The target is a PqqD family protein from Streptomyces, or possibly one domain of it. The site is a largely helical surface bordered by a short strand and loops, where hydrophobic side chains lie among charged ones.

Target sequence: MTYRLADGVTVAETDGGTVILDLRTGAYRLLNESGAAVLRHLTEHGAQGDAPARAIAELSARHPEAADAIPGDVHLVVRALLEAKVVERS

The binder is an antibody Fv, numbered sequentially along VH and VL, and it begins without a reliably predicted binding position.

Starting design: VH: EVQLVESGGGLVQPGGSLRLSCAASGFTLSFLAMHWVRQAPGKGLEWVASIYLVIDDTSYADSVKGRFTISADTSKNTAYLQMNSLRAEDTAVYYCARPYHDEDDPESSAVYFGYWGQGTLVTVSS VL: DIQMTQSPSSLSASVGDRVTITCRASQSIGNRLAWYQQKPGKAPKLLIYSASTLQSGVPSRFSGSRSGTDFTLTISSLQPEDFATYYCQQDKSYPLTFGQGTKVEIK

Predicted starting complex, target first:
């Protein structure tokens, strides 16, 4: 399964974190560092069919105390991004 | 070991407000999808609210929209449910719950509540 | 919204009986259904997820199945600790919804 940023959605880096602007609705979302990592793995090249697994690996390495919870949480974030139409399957 | 402990329940008059807390241990809330589920006395289970903390995305049952707010404070490893404009029909035991995830499921985006707190009672009465 | 219609609302059974509880979804949900057990004064406990997969630590006398939008929880030989209320829950779409529950009582 591969993913891409939905048409009409832009991503910007700010001092406060990664910002998603949905030009279709005008909605504005601020991601924390971990949410930005998930989004980056979903939308950047080289993530052919394994973007959630790569995000899990990166985040588990950074947060070993949360390693048991991270796989489930990453998959739920991916579902939320799809439902909000921030990303789509490609 | 994953544990969830609710607190903040009590007796409140209609139109009042109450804030529930769900203290988590055995995992870190930074990536928490957290849910509130309630059960009126002698009745079934009703989903109330969800938060996907990483993207600050929230959803609510129609019965509580505009009155309840789900939030979290990761520095305290705690989720909250702020309940305003309370009504008699909000009387229930409130559970916080967290999804169970099967590591071997390649489509593991499901919301099955594998971890529950013991609940906190909210009574809305004159 | 997806309604989950659970039946029966209650039943009485003896230890050793085969017990069957059904849950019908108002529209297609695939296998996106869980079963919970709840005893008085306790939080629900997840028994089965993905319609038929047993949660770790759940006795093998519990099983789940699907036929279209009809879902079944079966207890092959009822034990004293199985007297409880059982709920189904769909997670196909928000709002997440539960069946109304089935109370299993000792005869």
């Amino acid at each position: 399964m591969t993913y891409r940023l939905a048409d009409g959605v832009t991503v910007a880096e700010t001092d406060g974190g990664t910002v998603i602007l949905d030009l279709r609705t005008g909605a504005y979302r601020l991601l924390n560092e971990s949410g930005a990592a998930v989004l980056r793995h979903l939308t950047e090249h080289g993530a052919q069919g394994d973007a959630p697994a790569r995000a899990i690996a990166e985040l588990s390495a950074r947060h070993p105390e949360a390693a048991d919870a991270i796989p489930g949480d990453v998959h739920l974030v991916v579902r939320a991004l799809l439902e909000a139409k921030v990303v789509e399957r490609s | 070991e994953v544990q969830l402990v609710e607190s903040g329940g009590g007796l409140v008059q209609p139109g009042g407000s109450l804030r529930l807390s769900c203290a988590a241990s055995g995992f870190t809330l930074s990536f928490l999808a957290m849910h509130w589920v309630r059960q009126a006395p002698g009745k079934g289970l009703e989903w109330v609210a969800s938060i996907y903390l990483v993207i600050d995305d929230t959803s609510y049952a129609d019965s509580v929209k505009g009155r309840f707010t789900i939030s979290a404070d990761t520095s305290k490893n705690t989720a909250y449910l702020q309940m305003n404009s309370l009504r008699a029909e909000d009387t229930a035991v409130y559970y916080c719950a967290r999804p169970y995830h099967d590591e071997d499921d390649p489509e593991s985006s499901a919301v099955y509540f594998g971890y529950w707190g013991q609940g906190t009672l909210v009574t809305v009465s004159s | 919204d997806i309604q989950m219609t659970q039946s029966p609302s209650s039943l009485s059974a003896s230890v050793g009986d085969r017990v069957t509880i059904t849950c019908r979804a108002s529209q297609s949900i695939g296998n996106r259904l869980a079963w919970y057990q709840q005893k008085p004064g306790k939080a629900p406990k997840l028994l089965i997820y993905s319609a038929s997969t047993l949660q770790s630590g759940v006795p093998s006398r519990f099983s789940g199945s699907r036929s279209g939008t009809d879902f079944t929880l079966t207890i092959s030989s009822l034990q004293p600790e199985d007297f409880a209320t059982y709920y189904c829950q769909q997670d196909k779409s928000y709002p997440l919804t539960f069946g109304q529950g089935t109370k299993v009582e000792i005869k």

All structures and outcomes here are computed, with no laboratory measurement behind them. Each variant is compared with its parent, the best design up to that point.

## VH position 109

What does Ser109Tyr do in VH CDR-H3? Predicted affinity is essentially unchanged. Tyrosine offers far more surface than serine, but neither model places the antibody reliably, so no contacts can be assigned. The starting design remains the parent.

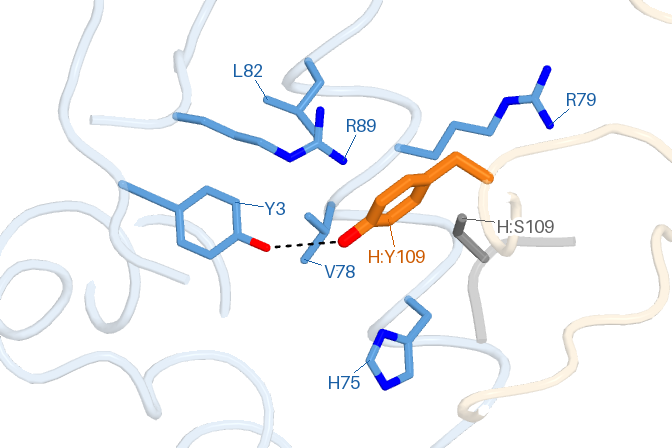
VH Ser109Tyr with target His75, Val78 and Arg79, showing the old side chain in gray, the new one in orange and the target's residues in blue. Throughout, dashed lines are the polar contacts of just the one model drawn; a bond that most other predictions lack is treated as absent in the text.

## VH positions 28 and 55

How does the parent respond to VH Thr28Arg in CDR-H1 with Ile55Tyr in CDR-H2? The pair is predicted to be neutral and is not kept. Despite the added charge and aromatic ring, the docking remains uncertain.

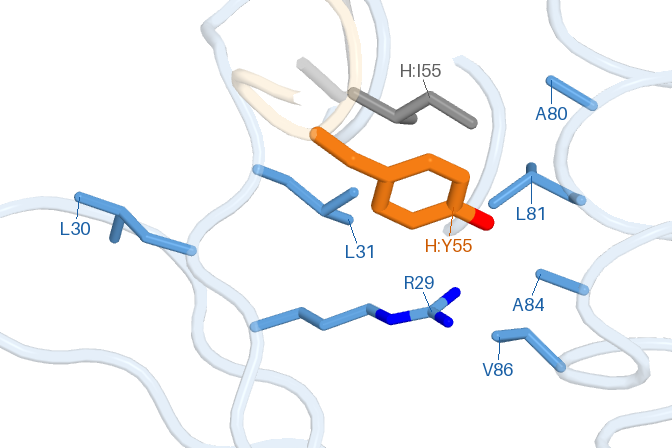
VH Ile55Tyr with target Arg29, Leu31, Ala80 and Leu81.

## VH positions 27 and 111

What about VH Phe27Met in CDR-H1 with Val111Tyr in CDR-H3? Predicted affinity again holds level. One loop loses a ring and the other gains one, yet no dependable interface emerges, and the parent stays.

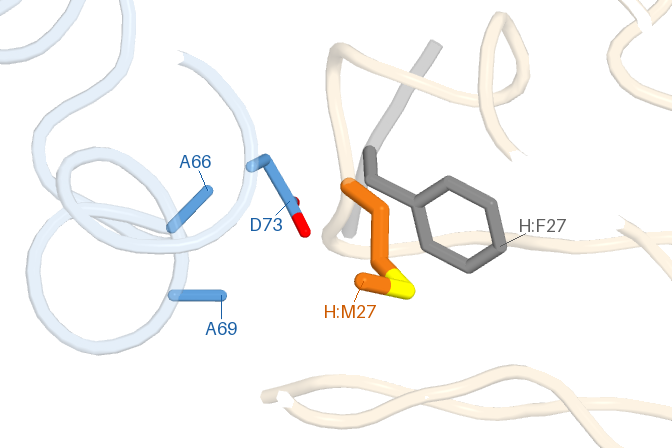
VH Phe27Met with target Ala66, Ala69 and Asp73, the old binder laid onto the new pose.

## VH positions 32 and 111

What follows from VH Leu32Gly in CDR-H1 with Val111Ile in CDR-H3? Predicted affinity rises, and this variant becomes the parent. The antibody now settles into a defined position, with VH Gly32 grazing target Asp73 and VH Ile111 lying against target Arg79. Removing the leucine may let CDR-H1 approach the helix, while isoleucine suits arginine's hydrocarbon stem, but their contributions cannot be separated.

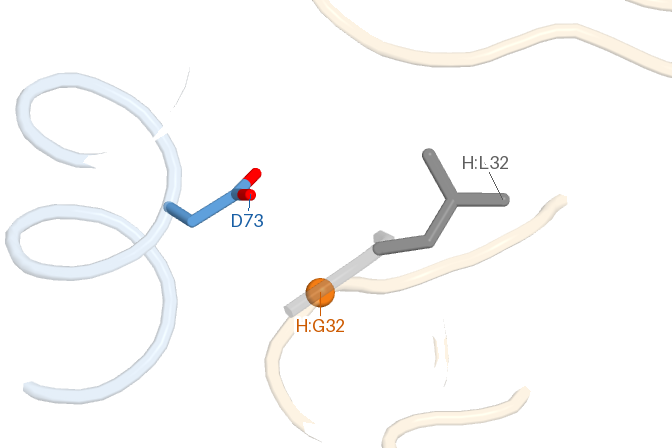
VH Leu32Gly with target Asp73.

## VH position 56

What is the effect of VH Asp56Asn in CDR-H2? It is predicted to be neutral and is left behind. The aspartate only brushes target Arg29 and Leu30, and the asparagine only Leu30. Such light contact may explain why the charge matters little in this parent.

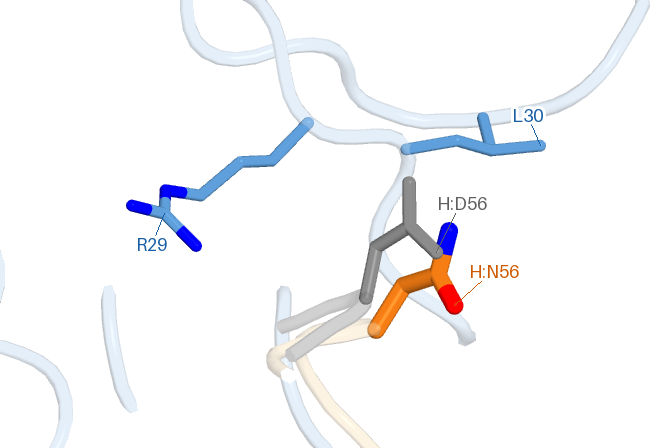
VH Asp56Asn with target Arg29 and Leu30.

## VH position 31

How does VH Phe31Leu in CDR-H1 fare? Predicted affinity rises sharply, and the mutation is carried forward. Both side chains nestle among target Ser34, Leu59, Ile70 and Asp73, but leucine exchanges contact with Val74 for Val77.

The smaller side chain probably fits this largely hydrophobic pocket better and reseats the loops. VH Thr28 now meets target His63, VH Ser30 hydrogen-bonds to target Ser34, and VH Tyr52 bonds to the backbone of target Val77, although VH Ile55 leaves target Ala80 and Leu81.

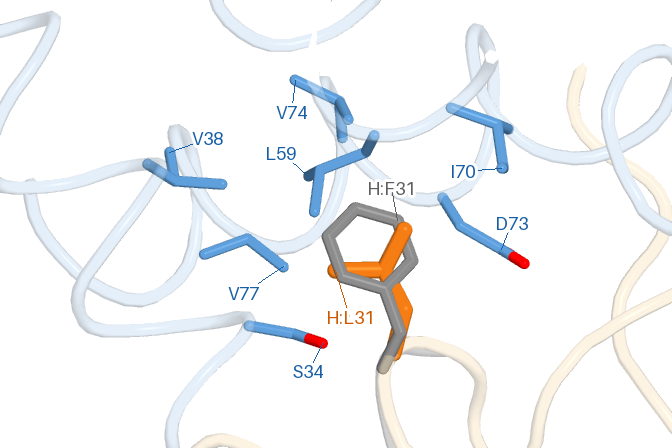
VH Phe31Leu with target Ser34, Leu59, Ile70, Asp73, Val74 and Val77.

## VH position 32

What happens with VH Gly32Pro, next door in CDR-H1? The mutation is predicted to be strongly deleterious and is discarded. Glycine skims target Asp73, whereas with proline the complex can no longer be modelled reliably. Proline's ring may crowd the helix or forbid a backbone shape that glycine allows.

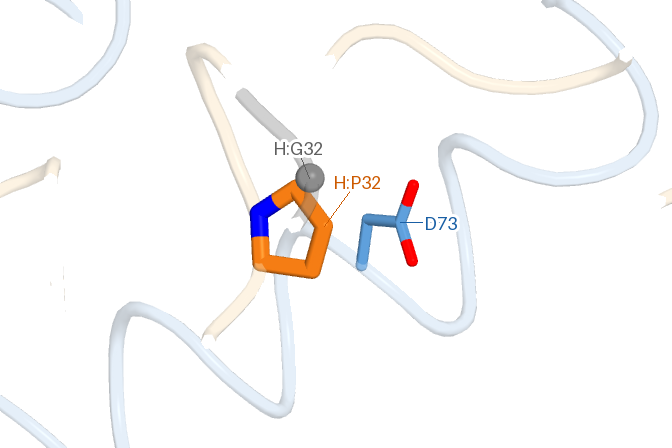
VH Gly32Pro with target Asp73.

## VH positions 54 and 56

What do VH Val54Ile and Asp56Leu do to CDR-H2? Predicted affinity falls steeply, so the parent stands. VH Ile54 keeps touching target Val77 and adds Gly35, but lacks valine's backbone hydrogen bond with target Asn32. VH Leu56 makes fuller contact with target Leu30. Meanwhile, CDR-H1 loses its links to target His63 and Val77 and its hydrogen bond to Ser34, suggesting that the added packing displaces more valuable contacts.

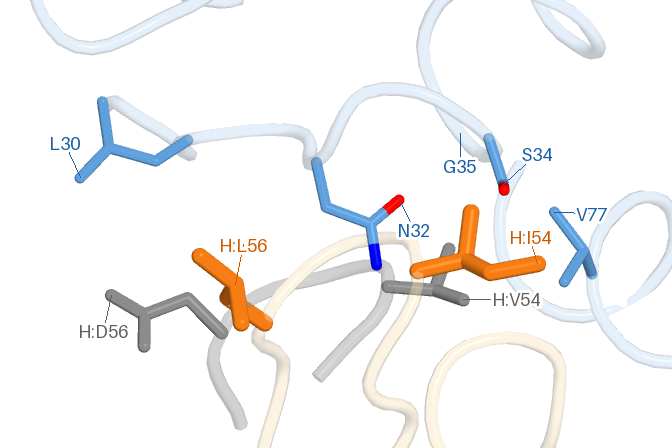
VH Val54Ile and Asp56Leu with target Leu30, Asn32, Gly35 and Val77.

## VH positions 53 and 106

What comes of VH Leu53Ile in CDR-H2 with Pro106Gln in CDR-H3? The pair is predicted to be deleterious and is dropped. Either residue at VH 53 only grazes target Asn32. VH Gln106 makes a backbone hydrogen bond to target His75, where proline had no steady contact, and VH Asp57 gains a salt bridge with target Arg29. However, CDR-H1 loses the same contacts as in the previous variant, which may outweigh these gains.

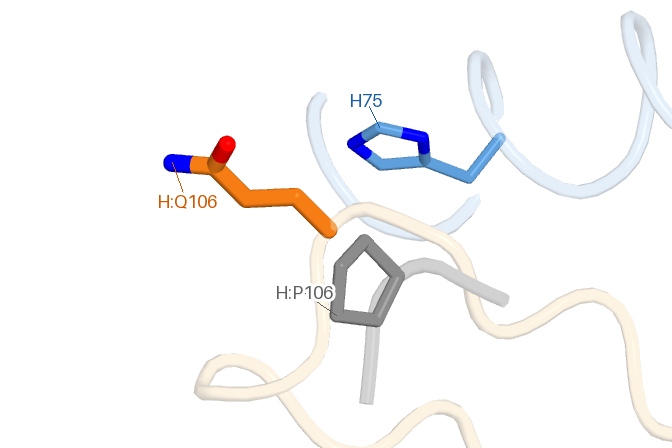
VH Pro106Gln with target His75, the old binder laid onto the new pose.

## VH positions 27 and 53

And if VH Leu53Ile is paired with Phe27Leu in CDR-H1? Predicted affinity falls, and neither is kept. VH Leu27 still brushes target Ala66 and Ala69 but no longer reaches Asp73, while VH 53 stays marginal. VH Leu31's contact and VH Tyr52's hydrogen bond with target Val77 both disappear. Isoleucine's branching near the backbone could be the shared problem in these two variants, though it is never tested alone.

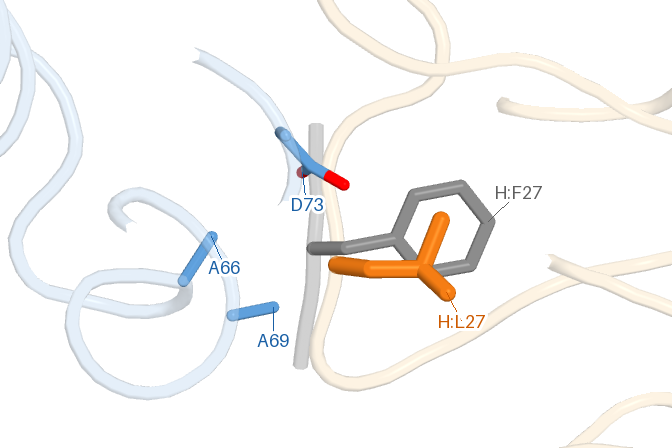
VH Phe27Leu with target Ala66, Ala69 and Asp73.

## VH positions 32 and 56

How do VH Gly32Asn in CDR-H1 and Asp56Met in CDR-H2 compare with the parent? Predicted affinity falls a long way, and both are rejected. VH Asn32 gains a hydrogen bond to target Asp73, and VH Met56, like aspartate, hardly reaches target Leu30. VH Tyr52 loses its bond to target Val77. The contacts do little to explain so large a drop, but the leucine and proline results also hint that VH 32 has little room.

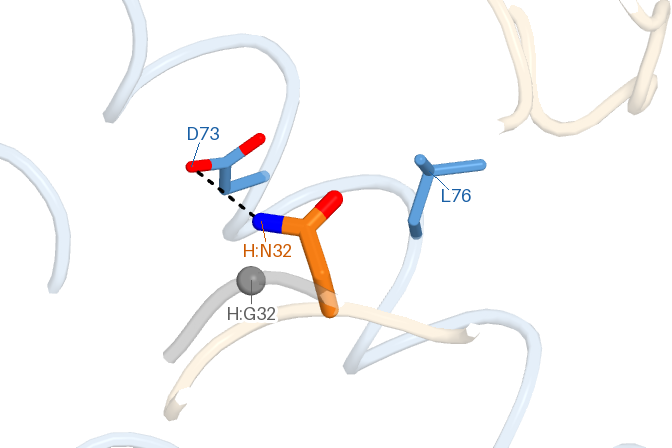
VH Gly32Asn with target Asp73 and Leu76.

## VH positions 56 and 103

What does VH Asp56Asn do alongside Glu103Asp in CDR-H3? Together they are predicted to be strongly deleterious, leaving the parent in place. VH Asn56 lightly touches target Arg29 as well as Leu30, and the shorter VH Asp103 loses glutamate's faint contact with target Pro71. VH Ser30's bond to target Ser34 goes, as do the links from VH Leu31 and Tyr52 to target Val77. Suspicion falls on Glu103Asp, but Asp56Asn's neutral result came from a different parent.

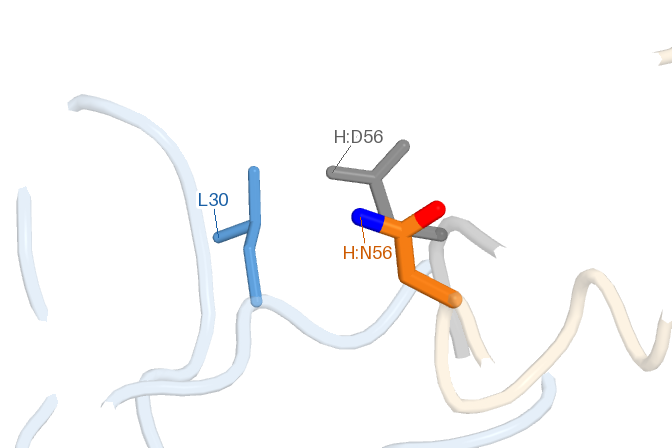
VH Asp56Asn with target Leu30.

## VH positions 52 and 53

What results from VH Tyr52Asp with Leu53Gly in CDR-H2? Predicted affinity falls sharply, and the pair is set aside. Tyrosine rests on target Val77 and hydrogen-bonds to its backbone, whereas aspartate merely skims target Ala80. A short, charged side chain seems ill suited to this hydrophobic patch. VH Gly53 still grazes target Asn32 but may loosen the loop, since VH Val54 loses its backbone bond to that residue.

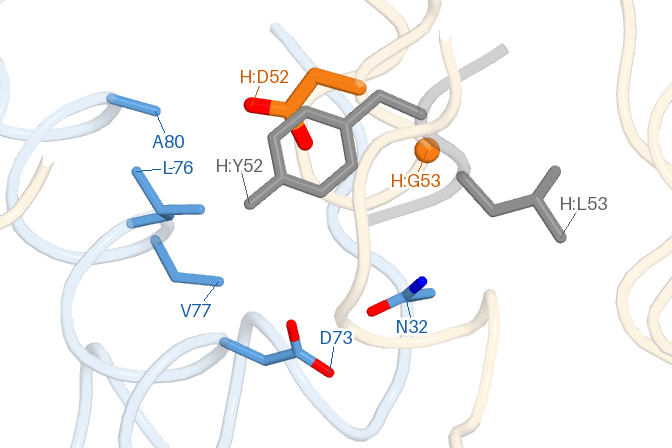
VH Tyr52Asp and Leu53Gly with target Asn32, Leu76, Val77 and Ala80.

## VH position 26

What does VH Gly26Asn change at the start of CDR-H1? It is predicted to be highly deleterious and is not retained. Glycine lies lightly against target Glu65, Ala66 and Ala69, while asparagine makes no lasting contact. Further along, VH Thr28, Ser30 and Leu31 lose their links to target His63, Ser34 and Val77, respectively. Glycine probably permits a loop shape that positions these residues.

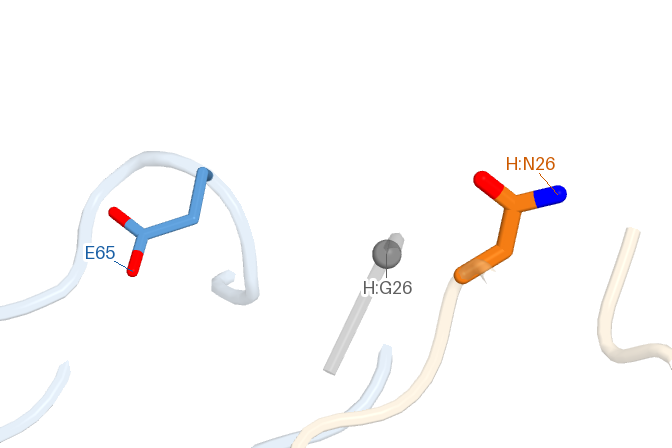
VH Gly26Asn with target Glu65.

## VH positions 30 and 54

Where do VH Ser30Glu in CDR-H1 and Val54Ser in CDR-H2 lead? They are predicted to be strongly beneficial and define the new parent. VH Glu30 preserves serine's hydrogen bonds to target Asn32 and Ser34, fits against both residues, and adds a bond to the Ser34 backbone. This suits a carboxylate at the start of a helix, where backbone amides are exposed.

VH Ser54 gives up contact with target Val77 but keeps the backbone bond with target Asn32, perhaps making room for the glutamate. VH Ile55 regains target Ala80 and Leu81, while VH Tyr52's bond to target Val77 is lost. Credit belongs to the pair.

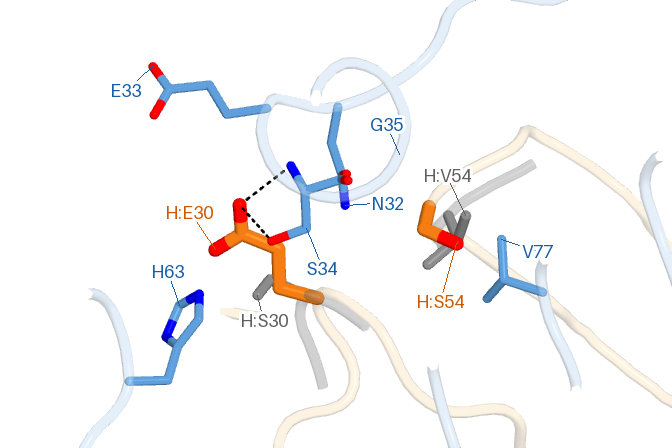
VH Ser30Glu and Val54Ser with target Asn32, Ser34, His63 and Val77.

## VH positions 54 and 55

How do VH Ser54Tyr and Ile55Phe behave in CDR-H2? Predicted affinity falls markedly, so neither stays. VH Tyr54 adds contact with target Val77 and Ala80. VH Phe55 extends isoleucine's packing from target Leu31, Ala80 and Leu81 to Arg29 and Ala84, but loses the backbone bond to Arg29. The rings may crowd CDR-H1, as VH Glu30 pulls away from target Asn32 and the Ser34 backbone.

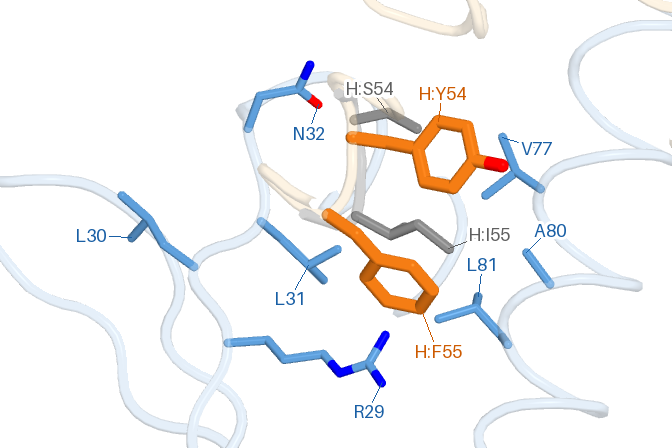
VH Ser54Tyr and Ile55Phe with target Arg29, Leu31, Val77, Ala80 and Leu81.

## VH position 54 and VL position 32

What about VH Ser54Asn with VL Arg32Lys in CDR-L1? The combination is predicted to be strongly deleterious and is passed over. VL Lys32 makes no steady contact, ending arginine's close approach to the like-charged target Arg79. VH Asn54 keeps the backbone bond and now presses on target Ser34, while VH Glu30 loses its packing against target Asn32 and a bond to the Ser34 backbone. Asparagine may be competing for the glutamate's space.

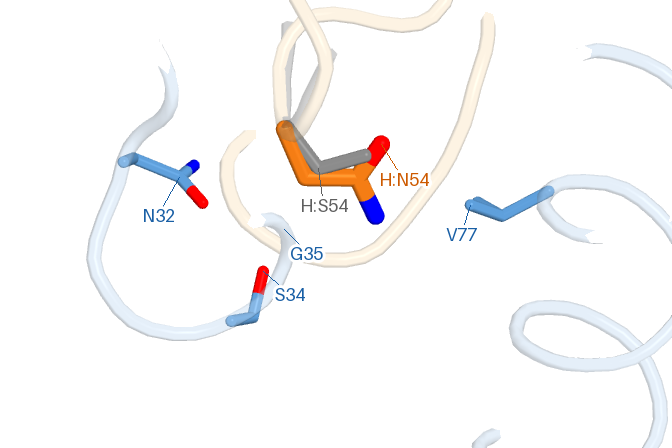
VH Ser54Asn with target Asn32, Ser34 and Val77.

## VH positions 54 and 57

What happens with VH Ser54Val and Asp57Phe in CDR-H2? Predicted affinity falls, and the parent is retained. VH Val54 settles against target Asn32 and Val77, and VH Glu30 again loses its packing with Asn32. VH Phe57 only brushes target Arg29, forfeiting aspartate's salt bridge. Either loss could matter, and a new salt bridge between VL Arg32 and target Glu83 apparently does not compensate.

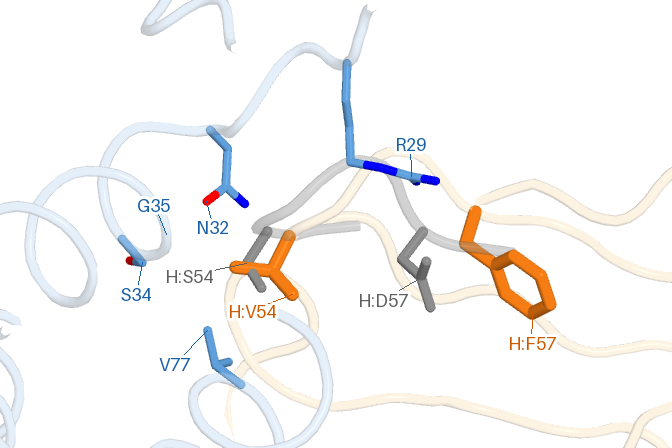
VH Ser54Val and Asp57Phe with target Arg29, Asn32 and Val77.

## What the predictions favor

The best design carries VH Ser30Glu, Phe31Leu, Leu32Gly, Val54Ser and Val111Ile. It has a confidently modelled interface and far higher predicted affinity than the start.

Final design: VH: EVQLVESGGGLVQPGGSLRLSCAASGFTLELGAMHWVRQAPGKGLEWVASIYLSIDDTSYADSVKGRFTISADTSKNTAYLQMNSLRAEDTAVYYCARPYHDEDDPESSAIYFGYWGQGTLVTVSS VL: DIQMTQSPSSLSASVGDRVTITCRASQSIGNRLAWYQQKPGKAPKLLIYSASTLQSGVPSRFSGSRSGTDFTLTISSLQPEDFATYYCQQDKSYPLTFGQGTKVEIK

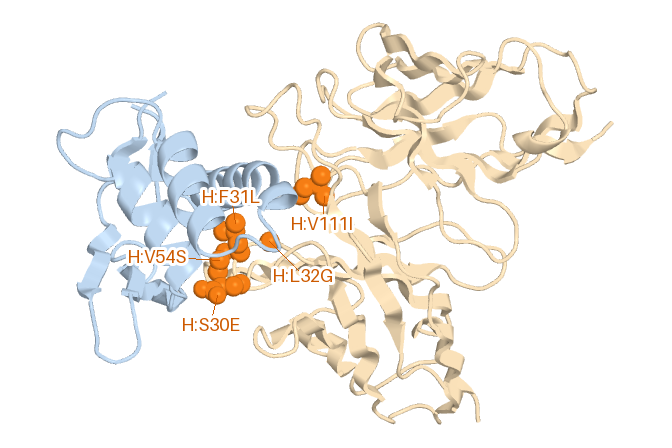
The whole final complex, with the target in pale blue, the binder in pale orange and the side chains that differ from the start as orange spheres.

In CDR-H1, the predictions favor leucine at VH 31 for the pocket around target Leu59, Ile70 and Val77, glutamate at VH 30 for target Asn32 and Ser34, and glycines at VH 26 and 32. In CDR-H2, they favor a small serine at VH 54, with aromatic Tyr52 and aliphatic Ile55 covering the target's hydrophobic patch of Leu76, Val77, Ala80 and Leu81.

Complementary charges complete the modelled interface: VH Asp57 pairs with target Arg29, VH Arg98 with target Asp73, and VL Asp91 with target Arg79, against which VH Ile111 also rests.

The predictions argue against replacing those glycines, enlarging VH 54, or giving up the ring at VH 52 or the acid at VH 57, though much of this evidence comes from paired mutations. Above all, they disfavor extra contacts that come at the cost of CDR-H1's fit.